The target is a gene transfer agent family protein from Asticcacaulis.

Target sequence: MTIKARGGDFVTIDGGKHAVLLTLRGLAAVEDESGFNGVDEIAVAVLNAHVKTFNRLLVECLVDGGLEREAATVLNVSSAEFQAAFQVVKTLVMQLFPKKAGAGGGEKVRKTPGATSGPTG

Starting nanobody, numbered sequentially along the chain like the target: QVQLVESGGGLVQSGDSLRLSCTASGRTLIYYEVGWYRQAPGKRRELVADINVAGIIDYADSVKGRFTISRDNTKDTVYLQMNSLKPEDTAVYYCNADGIWSGLNYWGKGTQVTVSS

Predicted structure:
């Protein structure tokens, strides 16, 4: 499968095109390094431009996109290309929070008082 | 651990505005998808407005253009501004906080909104 078909994208850093892929492995690695508890905390940090968390996640996304880890680590530079990479990673993170089904229709009951949230609804 | 308290409900006339507030205690709302739901007598509870962790907002068709959801993470509060109220908006309005990835889910006790002709 291509990177795009796997839900990934590409970034340009120092004139080189690099695949990036957001995975559960990468999120877990950031969780281990950061003290964050779970996907929600990591995502909020990235969406709010927390520089350390963004950089750690970018390194993991590059590794999962196929870049050797040591190379991914040394690509940490400040540039206009870095800002574009930030927007790509933010877009990947936003995919973790899809729109809820049924908001427009009003017919689905997803949650009730006292009921446990269920996958089948 | 999270307690949600709705406020701002009341009795108003058709065409009036109300602003509902949902305030959390115990944990911050920044990690939760927050939605406003309403239930009228004899009807199923329906989603009215939703704001997710990424800030993406969605509305039921029946309230688009009249209601606005917003989030103030510094106060752990989510608002529902309800303009141009109609009698069919009469319901108990509930706040829900949903930790999509954690699975944690909390409901407030609700606040009554009554819109008279």
């Amino acid at each position: 499968m291509t990177i795009k078909a796997r839900g990934g994208d590409f970034v340009t850093i120092d004139g080189g095109k690099h695949a990036v892929l957001l995975t559960l492995r990468g999120l877990a690695a950031v969780e281990d390094e950061s003290g964050f508890n779970g996907v929600d905390e990591i995502a909020v940090a990235v969406l709010n431009a927390h520089v350390k968390t963004f950089n750690r996640l970018l390194v993991e996304c590059l590794v999962d996109g196929g870049l050797e880890r040591e190379a991914a680590t040394v690509l940490n530079v400040s540039s206009a290309e870095f800002q574009a990479a930030f927007q790509v990673v933010k877009t990947l993170v936003m995919q973790l929070f899809p729109k809820k089904a049924g908001a427009g229709g009003g017919e689905k009951v997803r949650k009730t008082p006292g009921a446990t949230s269920g996958p089948t609804g | 651990q999270v307690q949600l308290v709705e406020s701002g409900g009341g009795l108003v006339q058709s065409g009036d505005s109300l602003r509902l507030s949902c305030t959390a205690s115990g944990r911050t709302l920044i990690y939760y998808e927050v939605g406003w739901y309403r239930q009228a007598p004899g009807k199923r509870r329906e989603l009215v407005a939703d704001i997710n962790v990424a800030g993406i907002i969605d509305y039921a068709d029946s309230v688009k253009g009249r209601f606005t959801i917003s989030r103030d993470n510094t106060k752990d509060t989510v608002y529902l501004q309800m303009n141009s109220l109609k009698p069919e908006d009469t319901a108990v309005y509930y706040c829900n906080a949903d930790g999509i990835w954690s699975g944690l889910n909390y409901w407030g006790k609700g606040t009554q909104v009554t819109v008279s002709s």

All structures here were computed rather than measured, and each verdict on binding is a prediction drawn from a modelled interface.

The first variant changed W to V at position 101, in CDR3, and was disfavored by the calculation. The tryptophan had rested against target V39, D40, L96 and F97 and hydrogen-bonded to the L96 backbone. With valine, the complex could not be modelled reliably. A small branched side chain probably cannot span this patch, and it lacks the indole's hydrogen-bond donor.

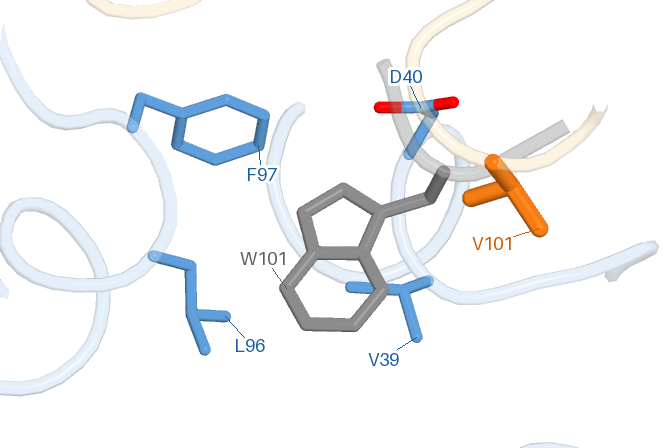
W to V at position 101, overlaid on the earlier pose near target V39, D40, L96 and F97, with the old side chain gray, the new one orange and target residues blue. Throughout, dashed lines are the polar contacts of just the one model drawn; the description keeps to bonds found in a majority of the models.

Changing V to F at position 53, in CDR2, reduced predicted binding. The valine had lain against target F97. The variant had no dependable placement, so crowding by the larger ring is only a possible explanation.

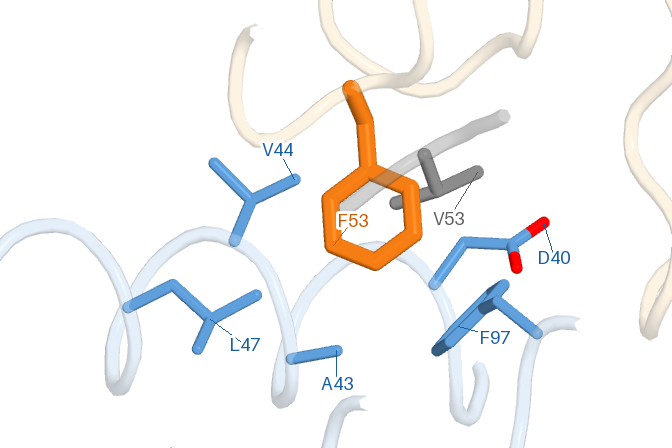
V to F at position 53, with target V44, L47 and F97.

The substitution of I to Y at position 30, in CDR1, scored below the baseline. The isoleucine had only grazed target V44, and the tyrosine variant's position on the target was uncertain. So marginal an original contact does little to explain the loss.

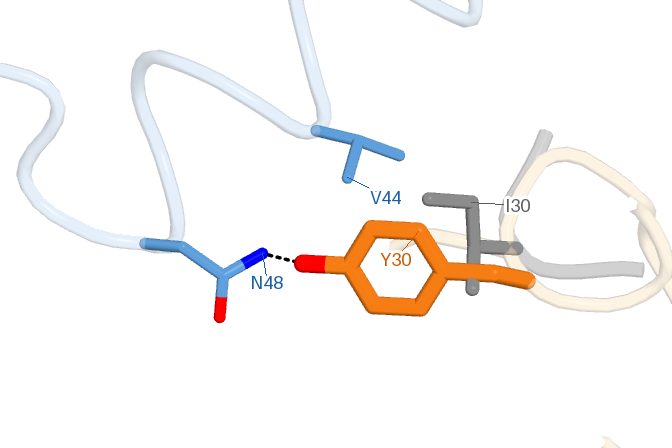
I to Y at position 30, with target V44 and N48.

With G to Y at position 99, in CDR3, the modelled interface deteriorated sharply. The glycine had sat just within reach of target D40, and no trustworthy complex emerged with tyrosine. A bulky, uncharged ring may be a poor match for this acidic spot.

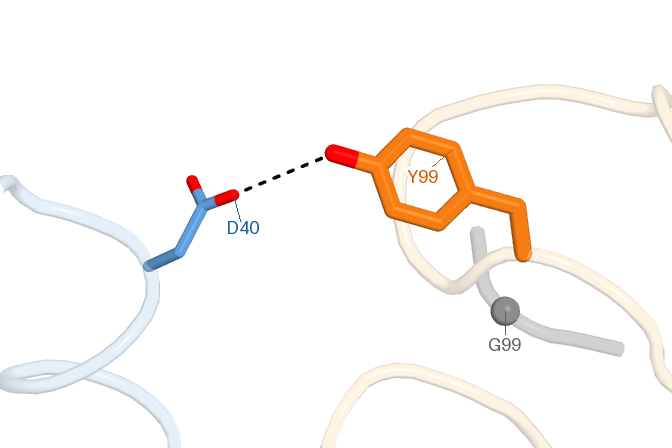
G to Y at position 99, with target D40.

A variant with A to R at position 54, in CDR2, was disfavored. The alanine's methyl group had contacted target M94, whereas the arginine variant could not be placed with confidence. A long, charged side chain plausibly fits badly against that nonpolar surface.

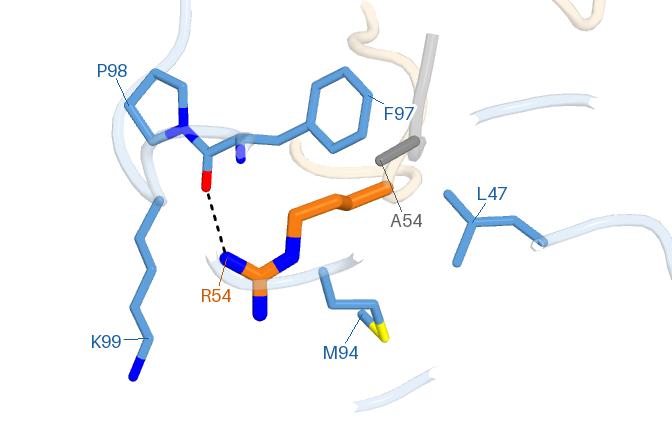
A to R at position 54, with target L47, M94 and F97.

Predicted binding fell with V to L at position 53. Leucine kept the hydrophobic character of the valine that met target F97, yet it gave no reliable model. Together with the phenylalanine result, this suggested that the site has room only for a compact side chain.

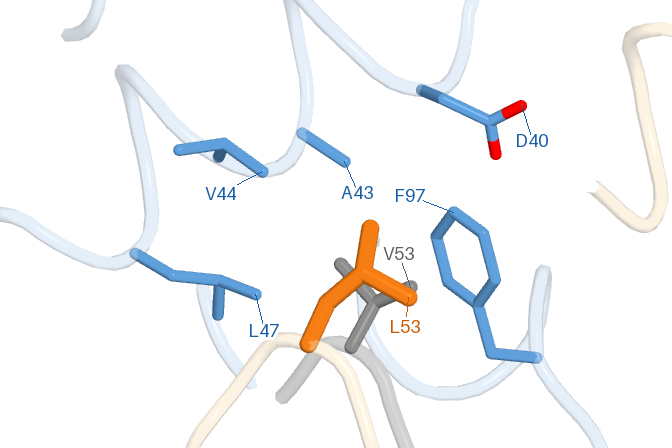
V to L at position 53, with target V44, L47 and F97.

The change of I to W at position 56, in CDR2, improved the modelled interface. Both residues contacted target M94 and K99, but the broad indole probably covered more of the methionine and the lysine's hydrocarbon stem. The nanobody also shifted, and target K100 lost its packing with binder E33 and its salt bridge with binder D98. W56 was carried into the baseline.

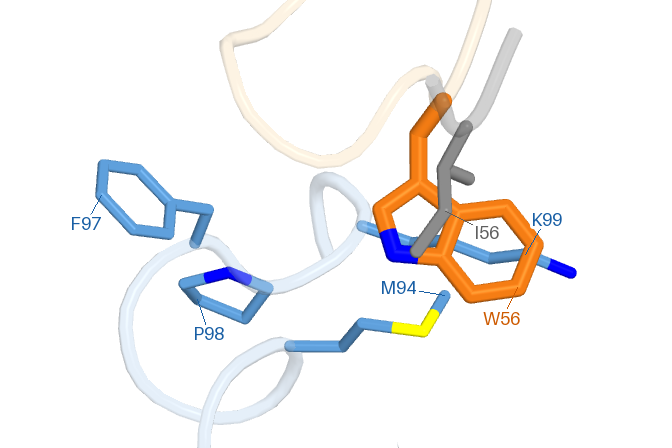
I to W at position 56, with target M94 and K99.

Substituting A to S at position 54 scored below this new baseline, in which the alanine touched both target M94 and F97. The serine variant's placement was unreliable. Since serine is only slightly larger, the likely cost was putting a hydroxyl against nonpolar neighbors.

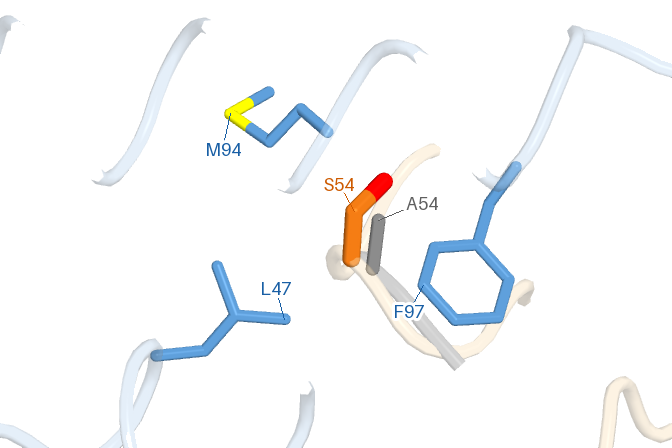
A to S at position 54, with target M94 and F97.

The calculation favored D to Y at position 58, in CDR2. The aspartate had only brushed target K100 and A103, while the tyrosine, in a shifted pose, settled against K100. An aromatic face along the lysine's stem apparently served better than a loosely placed negative charge. Y58 joined W56 in the baseline.

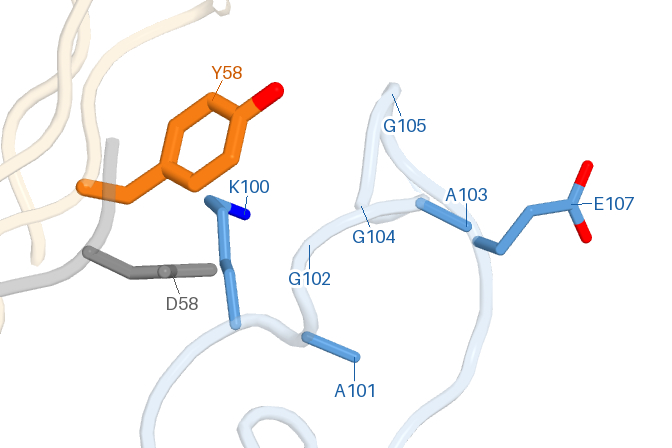
D to Y at position 58, with the target loop around K100 and A103.

Predicted binding was essentially unchanged by Y to F at position 31, in CDR1. Although the pose moved, phenylalanine met the same target residues as tyrosine: D40, E41 and V44. The ring therefore seemed to matter more than its hydroxyl. The baseline kept Y31.

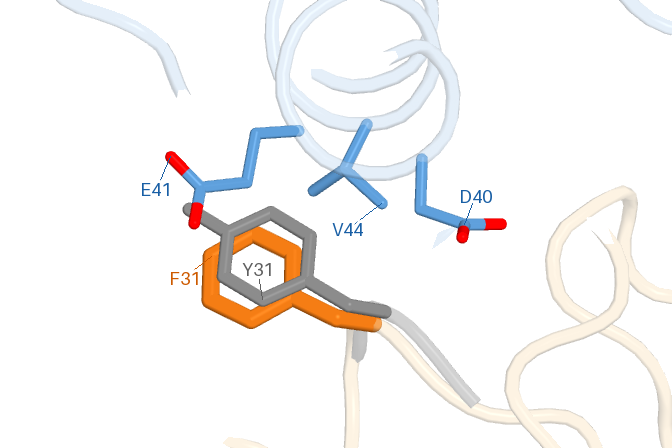
Y to F at position 31, with the old binder overlaid on the new pose beside target D40, E41 and V44.

A variant with Y to F at position 58 scored about level with the baseline. Phenylalanine preserved the contact with target K100 and also reached A103 as the nanobody shifted. This supported the idea that the earlier gain came from the ring, with the hydroxyl dispensable. Y58 was retained.

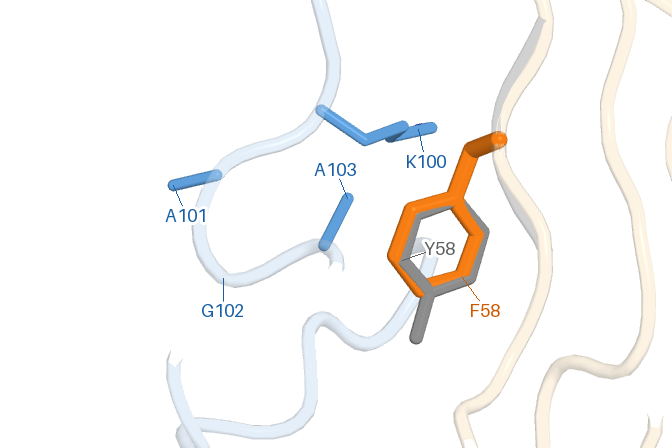
Y to F at position 58, with the old binder overlaid on the new pose beside target K100 and A103.

The modelled interface deteriorated with W to E at position 56. Glutamate still touched target M94 and K99 and added a salt bridge to K99, but the pose changed and binder A54 lost contact with target F97. The ion pair apparently could not make up for the missing aromatic surface, so W56 stayed.

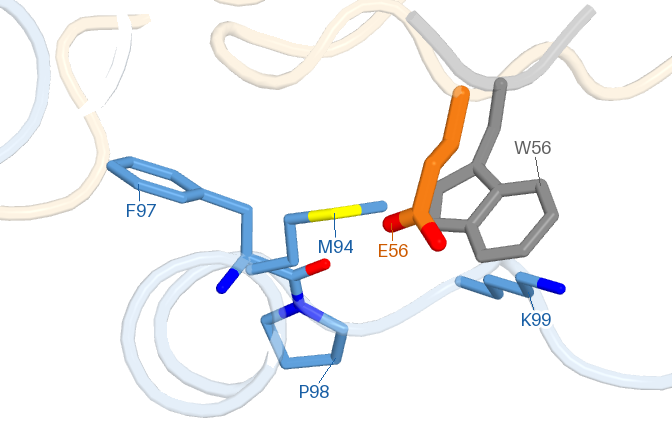
W to E at position 56, with target M94, F97 and K99.

Changing I to K at position 100 of the binder, in CDR3, improved predicted binding. The isoleucine had made only glancing contact with target D40. After a shift in pose, the lysine lay against target F97. It formed no salt bridge, so the benefit may have come from its long, flexible stem reaching the aromatic ring. This substitution entered the baseline.

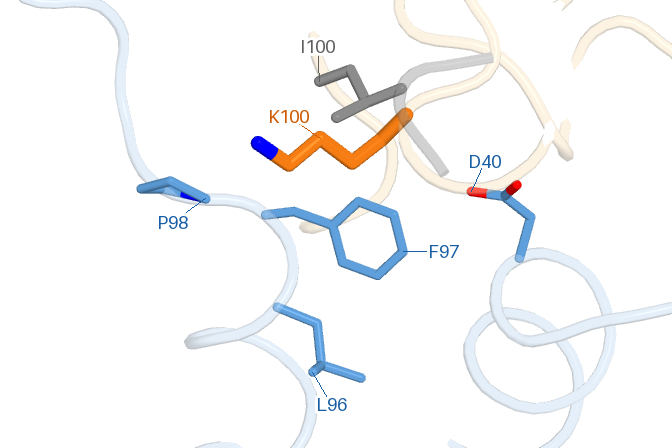
I to K at binder position 100, with the old binder overlaid on the new pose beside target D40, L96 and F97.

The variant with G to R at position 99 scored above the baseline. Where glycine had scarcely reached target D40, arginine packed against D40 and E41, formed salt bridges with both, and hydrogen-bonded to the backbone of target N37. The pose adjusted, and binder S102 gained a hydrogen bond to D40. Unlike the tyrosine tried earlier, arginine brought a positive charge to this acidic patch, which probably explains the difference. R99 was carried forward.

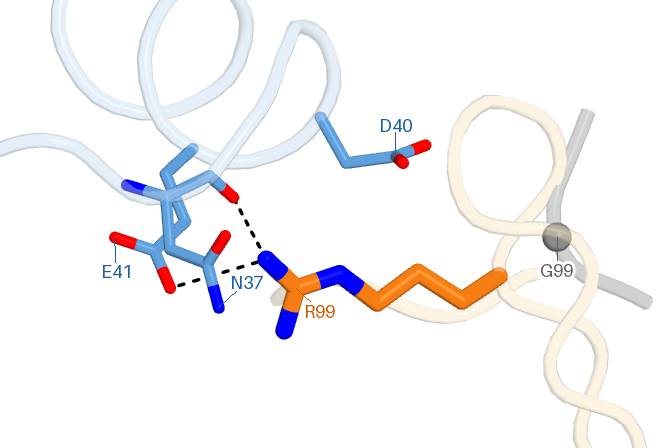
G to R at position 99, with target N37, D40 and E41.

The calculation strongly disfavored R to I at position 99. Isoleucine could supply neither the salt bridges to target D40 and E41 nor the hydrogen bond to N37, and the model no longer gave a credible complex. As with tyrosine, uncharged bulk seemed ill suited to these carboxylates. The baseline kept R99.

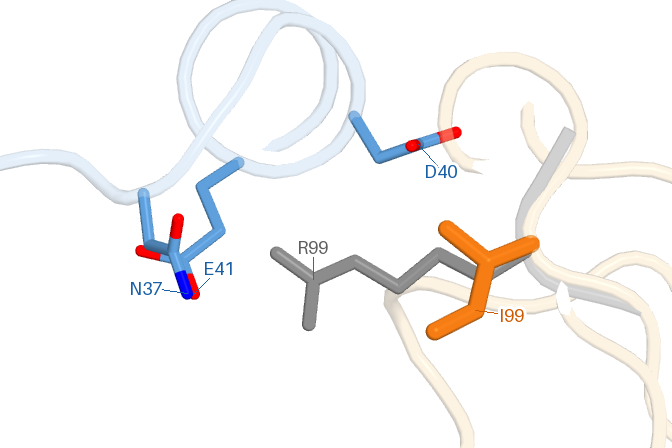
R to I at position 99, overlaid on the earlier pose near target N37, D40 and E41.

With A to F at position 54, predicted binding was greatly reduced. The alanine had contacted only target M94 in this baseline, while phenylalanine reached target L47, V93, M94 and F97. However, the nanobody moved: binder I30 lost target V44, and binder N52 lost its hydrogen bonds to the backbone of target F97 and P98. The ring appeared to win its local contacts by pushing its neighbors out of place, and alanine was retained.

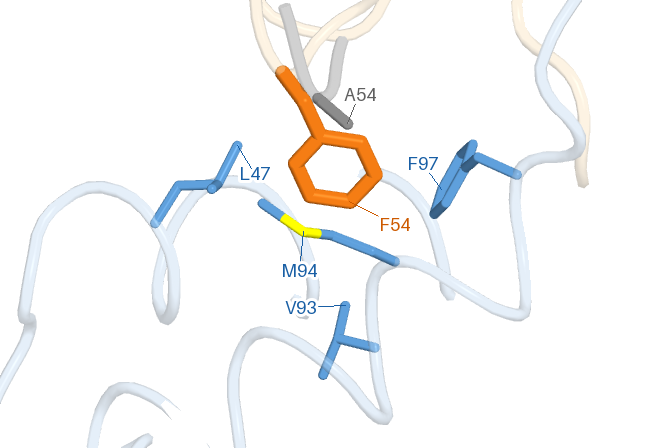
A to F at position 54, with the old binder overlaid on the new pose beside target L47, V93, M94 and F97.

The best design overall combined I to W at position 56, D to Y at position 58, G to R at position 99 and I to K at position 100. It scored far above the starting nanobody, and its interface was modelled with confidence.

Final sequence: QVQLVESGGGLVQSGDSLRLSCTASGRTLIYYEVGWYRQAPGKRRELVADINVAGWIYYADSVKGRFTISRDNTKDTVYLQMNSLKPEDTAVYYCNADRKWSGLNYWGKGTQVTVSS

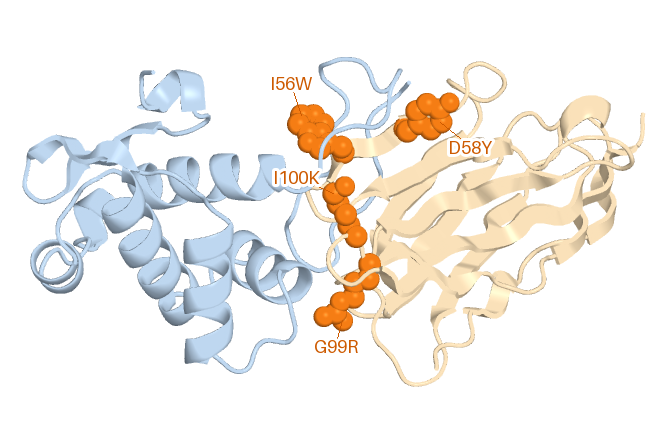
The whole final complex, with the target pale blue, the binder pale orange and the side chains that differ from the start shown as orange spheres.

Against this target, the predictions favored a binder that engaged both the acidic helical patch at D40 and E41 and the stretch from M94 to K100. The acidic patch was best met by arginine at binder position 99, supported by hydrogen bonds from binder S102 and an aromatic ring, Y or F, at position 31. Tryptophan at position 101 linked the two regions by spanning target V39, D40, L96 and F97. Next to it, lysine at binder position 100 lay along target L96 and F97.

In CDR2, the calculation preferred small nonpolar residues, V53 and A54, against target F97 and M94, with binder N52 holding the backbone of target F97 and P98. Large aromatics suited the neighboring lysines: tryptophan at position 56 covered target M94 and K99 and reached K108, and Y or F at position 58 lay against target K100, which also kept a salt bridge to binder E33.

The predictions argued against enlarging position 53, adding bulk or polarity at 54, placing tyrosine at 30, shrinking W101 to valine, or putting uncharged bulk at 99. They also disfavored trading the ring at 56 for a salt bridge. Added contacts tended to help only when the surrounding packing and backbone hydrogen bonds largely survived.